The target is a DinB-like domain-containing protein from Chloroflexota.

Target sequence: MTTGKNAHLNTSLSVRMELLSILNGMDYCLDWKSDPSEWSARELVYHILDTPLGGVHNLVKGILTGEITEYDLWADLTNVTPERAGYDIDQVVADIEQLFQELDDSIGGASDEDIETKMVMMHQKTAGYDEERSLRTILDRTLTVHMRGHLTQLLQVKKALGI

Starting minibinder sequence: MISFDELYELLAPALEAAGVKANVDEIYPVVDYIYDRSEGGREQIEAAEKLLAKAENPKIKAVVEAALRVVREYERRSQ

Predicted starting complex, target first:
């Protein structure tokens, strides 16, 4: 038990701040694409916020309350609904802040034991396998691999814009 | 056996060499599967082979093939 919930809270803050920092100055180019086959900043953000579908914050809460015992994971959904396609940067930032605030509240309210021992069944729909996962693994892999992998991708969009 | 981070890092150039474009959502679940089911390099090879046999998505199959090559090469060098 070397990482504790405070380590997850610190990582959550780091990812949130990095995401918001990258988006600074992108308010007029949320829908720009470097290539038709690539995702825009808007698509990357809403993919991050709703992967797994409903968002990691709701997954964590549901695991902790026992309401969620299994979930699906899809790799290639942008999650940009017609409503989200119309959101300005202020609404996009508000959605980011809501996800991370709710995530932090759930982590802060959990015991270290729950984070280490709660298990759920993950159905990897894109890769075609099932796997039982601890809450700790979900937090680690979502924050440090999945979200940061897409933050790197988002930085490449910004670089291609020249800003 | 190869670590999560090293397999993840080596997979990008292996995919590029194979002409495969994949993002974190296609790479991560493959690395995750291979690493989480294994306590040694032979088990990592077996996990990659099992995932390759069951994968139906062509992009995932290509990623798994690249990962299998990386794990096999790593184990060969480690002997």
């Amino acid at each position: 038990m070397t990482t504790g919930k405070n380590a997850h809270l610190n990582t959550s803050l780091s990812v949130r701040m990095e995401l918001l920092s990258i988006l600074n100055g992108m308010d007029y180019c949320l829908d720009w694409k470097s290539d038709p086959s690539e995702w825009s900043a808007r698509e990357l953000v809403y993919h991050i916020l709703d992967t797994p579908l409903g968002g990691v914050h709701n997954l964590v809460k549901g695991i902790l309350t026992g309401e969620i015992t299994e979930y699906d994971l899809w790799a290639d959904l942008t999650n940009v609904t017609p409503e989200r396609a119309g959101y300005d940067i202020d609404q996009v930032v508000a959605d980011i802040e809501q996800l991370f605030q709710e995530l932090d509240d759930s982590i802060g309210g959990a015991s270290d034991e729950d984070i280490e021992t709660k298990m759920v069944m993950m159905h990897q729909k894109t890769a075609g396998y099932d796997e039982e996962r601890s809450l700790r693994t979900i937090l680690d892999r979502t924050l440090t691999v999945h979200m940061r992998g897409h933050l790197t991708q988002l930085l490449q969009v910004k670089k291609a814009l020249g800003i | 056996m190869i670590s999560f981070d090293e397999l993840y890092e080596l997979l990008a150039p292996a995919l590029e060499a194979a002409g495969v474009k994949a993002n974190v959502d296609e790479i991560y679940p493959v690395v995750d599967y291979i690493y989480d089911r294994s306590e040694g390099g032979r088990e990592q090879i077996e996990a990659a082979e099992k995932l390759l046999a069951k994968a139906e998505n062509p992009k995932i199959k290509a990623v798994v093939e690249a990962a299998l090559r990386v794990v096999r090469e790593y184990e060969r060098r480690s002997q």

All structures and binding outcomes here were predicted by computation, and none was measured.

Step 1 put glutamate in place of Pro29, in the binder's second helix. The proline lay against the target's Gln124, Ala127 and Tyr129, and its backbone formed a hydrogen bond with that tyrosine. The variant was predicted to bind more weakly, so the starting design remained the parent sequence, the one on which further substitutions were made. No reliable bound arrangement emerged for the variant. A compact, nonpolar ring probably suited this patch better than a flexible, charged side chain.

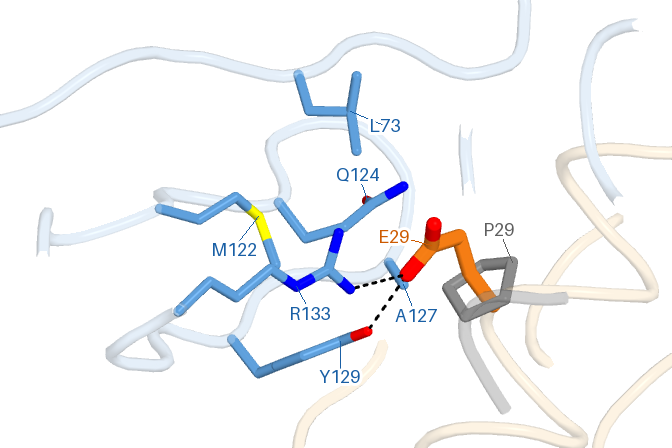
Glutamate in place of Pro29 near the target's Gln124, Ala127 and Tyr129, with the old side chain gray, the new one orange and target residues blue. Each close-up shows one of several predicted models, with close polar atoms joined by dashes; a bond that most other predictions lack is treated as absent in the text.

Step 2 combined leucine in place of Val24, alanine in place of Glu26 and tyrosine in place of Ala55. The valine, in the second helix, rested on the target's Val145, Gly149 and His150, while the nearby glutamate and the alanine, in a loop, had no lasting target contact. The result was a large predicted loss, and the parent sequence stayed. The variant could not be placed on the target with confidence. Leucine may have fitted the valine's site poorly, but the three effects could not be separated.

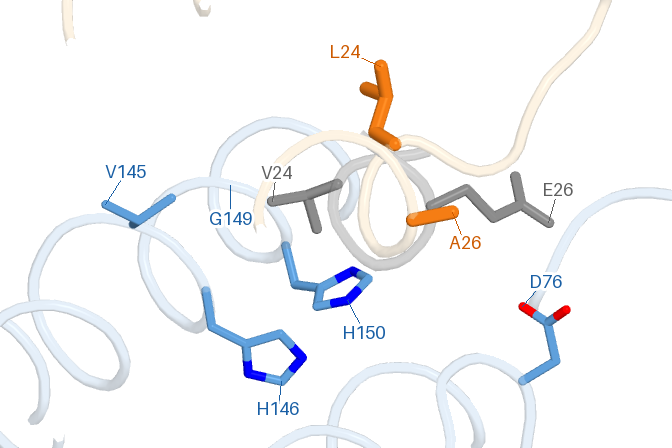
Leucine in place of Val24 and alanine in place of Glu26, overlaid on the parent's pose beside the target's Asp76, Val145, Gly149 and His150.

Step 3 placed phenylalanine at binder position 26, in place of the glutamate that had no steady partner on the target. This variant was predicted to bind far more tightly and became the parent sequence. The ring settled against the target's Ala75, Asp76 and Thr126, all in loops. It likely helped by burying surface that the glutamate had left unused, and removing a negative charge near the target's Asp76 may also have contributed.

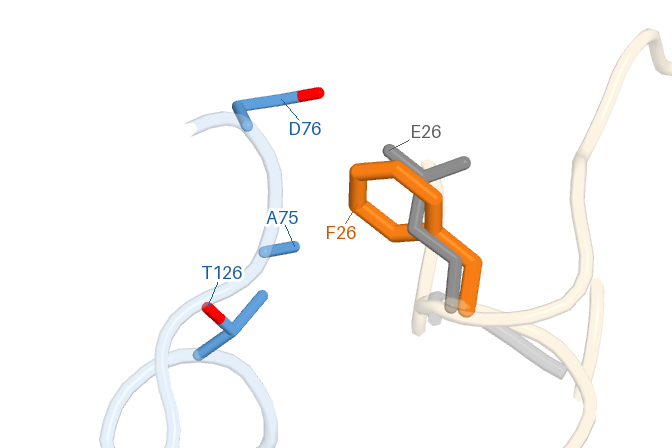
Phenylalanine in place of Glu26, with the target's Ala75, Asp76 and Thr126.

Step 4 tried leucine in place of Tyr28, also in the second helix. The tyrosine hydrogen-bonded to the target's Arg133 and leaned on its helical residues Arg141, Val145 and His146. Predicted affinity increased, and the leucine was carried forward. It gave up the hydrogen bond but kept the packing against the target helix, which suggested that the bond was dispensable and that a medium-sized side chain fitted more comfortably than the aromatic ring.

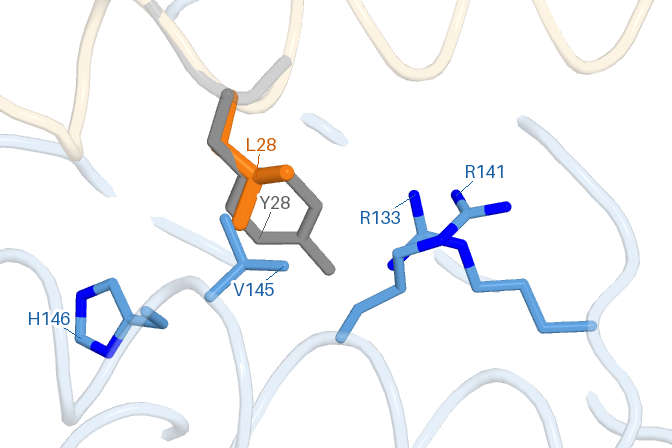
Leucine in place of Tyr28, with the target's Arg133, Arg141, Val145 and His146.

Step 5 introduced valine in place of Ala66, a residue of the binder's fourth helix with no persistent target contact. Predicted binding was about the same, and the substitution was not kept. The valine also stayed clear of the target, so its extra bulk presumably added nothing to the interface.

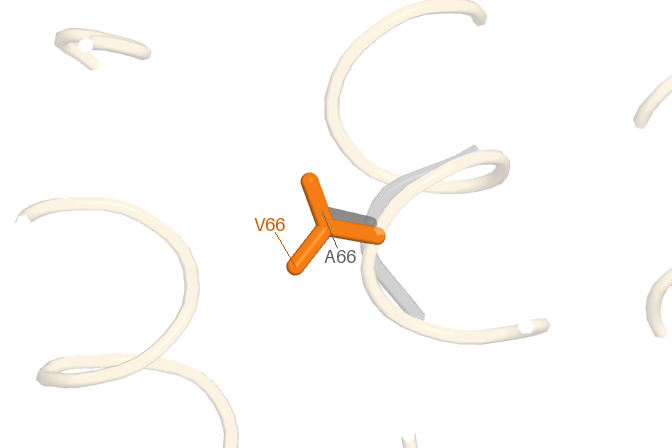
Valine in place of Ala66, with no target residue near enough to be drawn.

Step 6 brought together aspartate in place of Lys21, phenylalanine in place of Tyr33 and glutamate in place of Lys50. In the binder, loop residue Lys21 formed a salt bridge with the target's Glu38, Tyr33 in the second helix lay against the target's Tyr129, and Lys50 in the third had no regular contact. The variant scored level with the parent sequence in the prediction and was set aside. The phenylalanine preserved the ring contact, the glutamate found no partner, and the aspartate put a like charge near the target's Glu38. Neither the salt bridge nor the tyrosine hydroxyl appeared essential, though opposing effects could have cancelled.

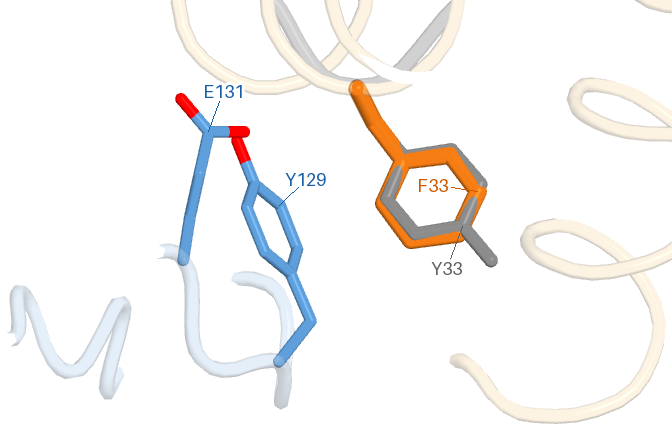
Phenylalanine in place of Tyr33, with the target's Tyr129 and Glu131.

Step 7 used threonine in place of Lys54, a third-helix residue that only grazed the target's Gly128 and Tyr129. Predicted affinity held steady, and the parent sequence was retained. The threonine made no consistent contact, so the lysine's glancing touch had probably been worth little.

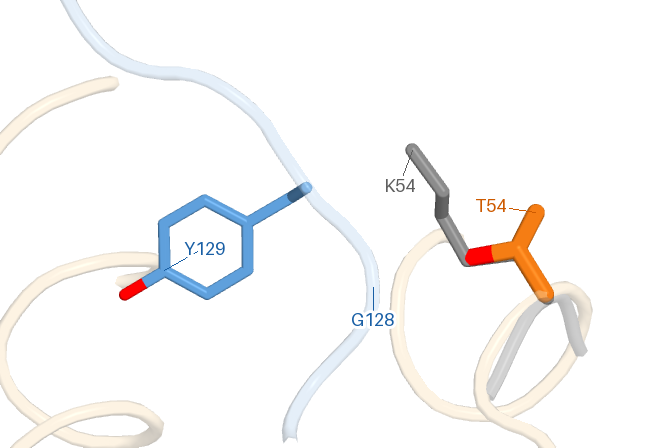
Threonine in place of Lys54, with the target's Gly128 and Tyr129.

Step 8 put tryptophan in place of Asp32, which formed salt bridges from the second helix to the target's Arg133 and Arg141. The variant was predicted to bind worse and was dropped. The tryptophan pressed against the target's Arg141 and Val145, but the salt bridges were gone. In addition, the binder's Phe4 lost its packing on that arginine, and its Tyr8 and Val24 lost theirs on that valine. Either the missing charge or crowding by the large ring could have been responsible.

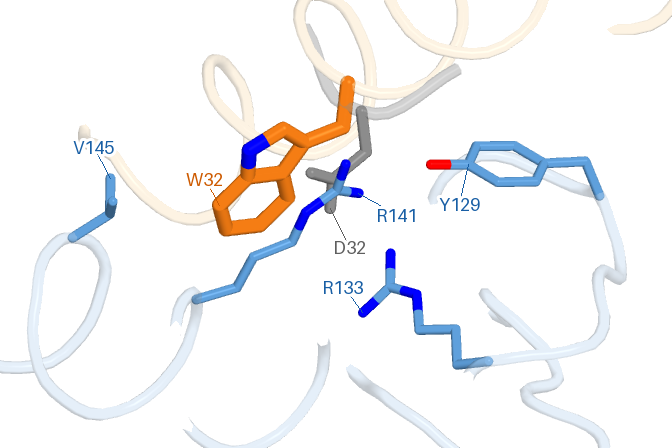
Tryptophan in place of Asp32, with the target's Tyr129, Arg133, Arg141 and Val145.

Step 9 tested aspartate in place of Leu28, which sat against the target's Arg141, Val145 and His146. Predicted affinity decreased, and the leucine stayed. Of those partners, the aspartate reached only the valine. Other contacts shifted too: the binder's Tyr8 left the target's Val145, while the binder's Asp32 gained a hydrogen bond to the target's Tyr129 but neared the like charge of its Glu131. A short, charged side chain probably covered this site poorly and was costly to shield from water.

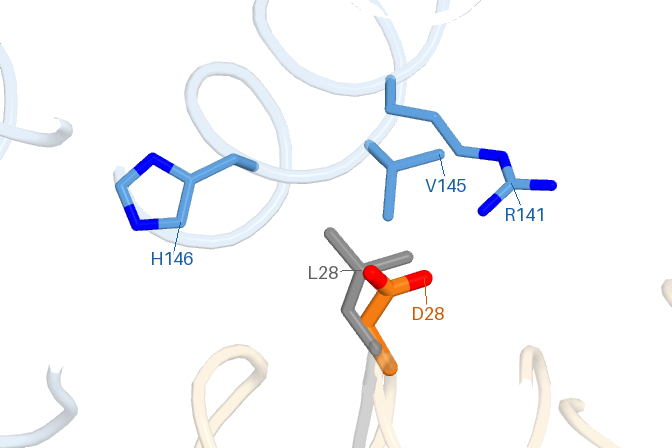
Aspartate in place of Leu28, with the target's Arg141, Val145 and His146.

Step 10 put alanine in place of Asp32, the binder's salt-bridge partner for the target's Arg133 and Arg141. There was no clear predicted gain or loss, and the parent sequence stood. The alanine merely brushed those arginines and the target's Tyr129 and Glu131. Since the salt bridges could go without evident cost, the loss with tryptophan more likely came from its bulk than from the missing charge.

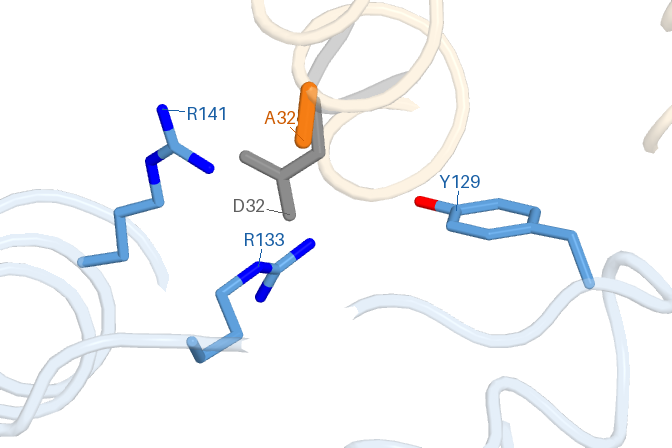
Alanine in place of Asp32, with the target's Tyr129, Arg133 and Arg141.

Step 11 combined leucine in place of Ile2, glutamine in place of Leu28 and serine in place of Gly40. Of the old residues, only Leu28 had steady contacts, with the target's Arg141, Val145 and His146; the other two lay in binder loops. The variant was predicted to bind better and became the parent sequence with all three substitutions. The glutamine still lay against the target's Val145 and His146, and it hydrogen-bonded to the backbone of the target's Arg141, while neither loop residue engaged the target. A neutral amide on a longer side chain could plausibly both pack and bond here, but this step did not isolate its contribution.

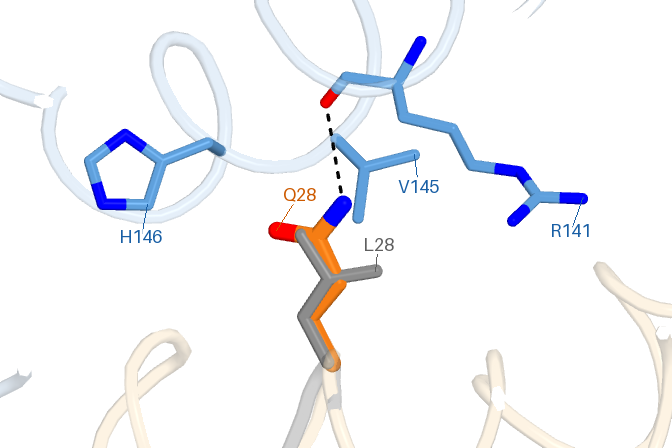
Glutamine in place of Leu28, with the target's Arg141, Val145 and His146.

Step 12 tried isoleucine in place of Val24, which was nestled against the target's Val145, His146, Gly149 and His150. The variant was predicted to bind about as well as the parent sequence, and the valine was kept. Isoleucine met the same residues. Both side chains branch next to the backbone, which may explain why the site accepted either.

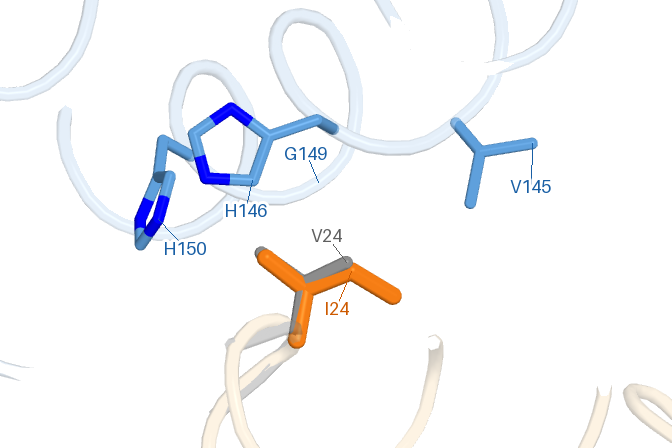
Isoleucine in place of Val24, with the target's Val145, His146, Gly149 and His150.

Step 13 introduced leucine in place of Phe4, whose ring reached from the binder's first helix to the target's Arg141 and Val145. Predicted affinity was essentially unchanged, and the substitution was not adopted. The leucine only skimmed the arginine, and the binder's Gln28 lost contact with the target's His146. The ring's packing therefore seemed to play a minor part.

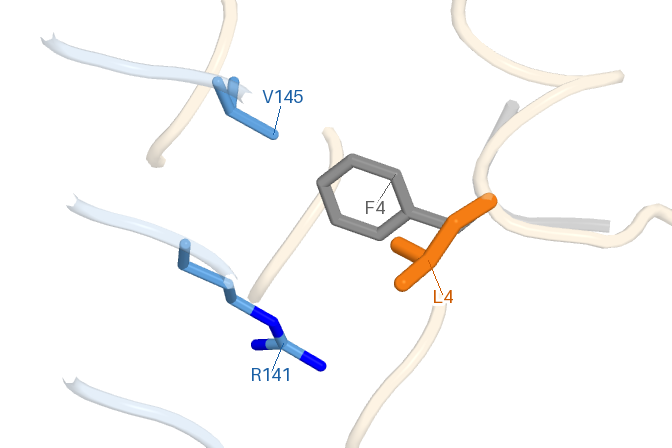
Leucine in place of Phe4, with the target's Arg141 and Val145.

Step 14 used phenylalanine in place of Tyr8, another first-helix residue that rested on the target's Val145. The prediction showed no real difference, so the tyrosine remained. Phenylalanine kept the same contact, suggesting that it depended on the ring and had little need of the hydroxyl.

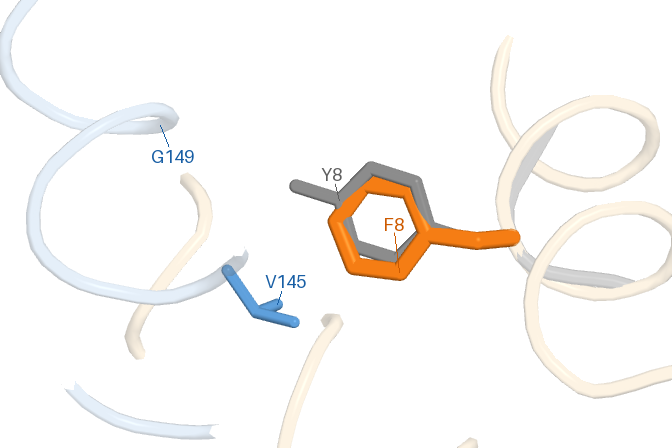
Phenylalanine in place of Tyr8, with the target's Val145 and Gly149.

Step 15 put leucine back in place of Gln28, which bonded to the backbone of the target's Arg141 and touched its Val145 and His146. Predicted binding was comparable, and the glutamine stayed. Leucine kept that packing without the hydrogen bond, so the bond alone was unlikely to account for the gain in step 11. The two loop substitutions may have contributed, although the contacts did not explain how.

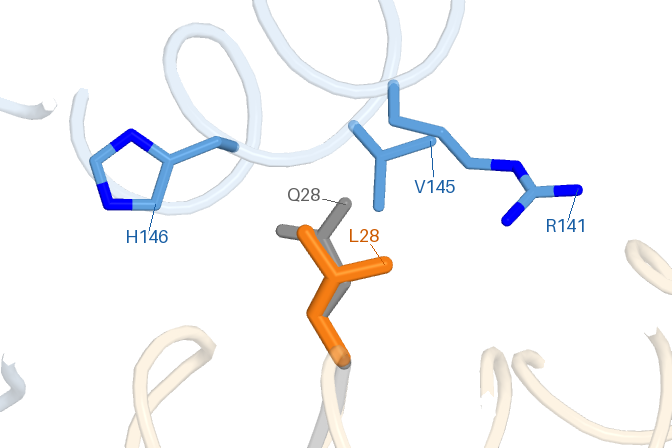
Leucine in place of Gln28, with the target's Arg141, Val145 and His146.

The best design overall came from step 11, with leucine in place of Ile2, phenylalanine in place of Glu26, glutamine in place of Tyr28 and serine in place of Gly40. It was predicted to bind far more tightly than the starting design, and its interface was modelled with confidence.

Final sequence: MLSFDELYELLAPALEAAGVKANVDFIQPVVDYIYDRSESGREQIEAAEKLLAKAENPKIKAVVEAALRVVREYERRSQ

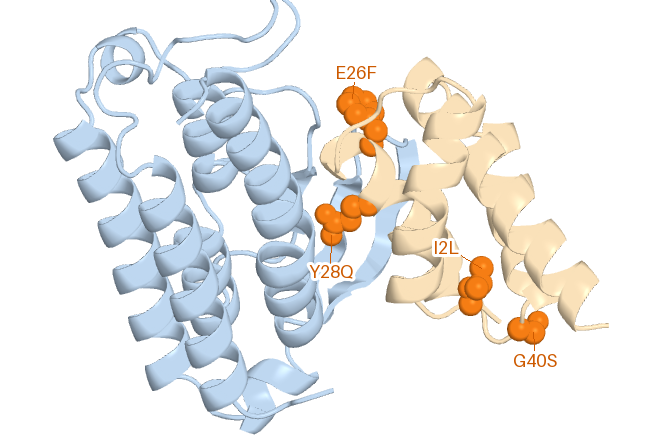
The whole final complex, with the target pale blue, the binder pale orange and the side chains that differ from the start as orange spheres.

The predictions favored an interface carried by the binder's second helix. The clearest preference was for phenylalanine at position 26, against the target's Ala75, Asp76 and Thr126. Binder position 28 suited a medium-sized, uncharged side chain, leucine or glutamine, position 29 favored proline over glutamate, and position 24 accepted valine or isoleucine. The binder's Asp25 hydrogen-bonded to the target's His47, His146 and His150, and the binder's Arg37 paired with the target's Glu131, though neither was varied. Conservative hydrophobic replacements were tolerated at binder positions 4, 8 and 33, and position 32 could be aspartate or alanine. The predictions disfavored an acidic side chain at binder position 28 or 29 and the bulk of tryptophan at 32, and generally rewarded well-fitted packing more than any individual salt bridge or hydrogen bond that was tested.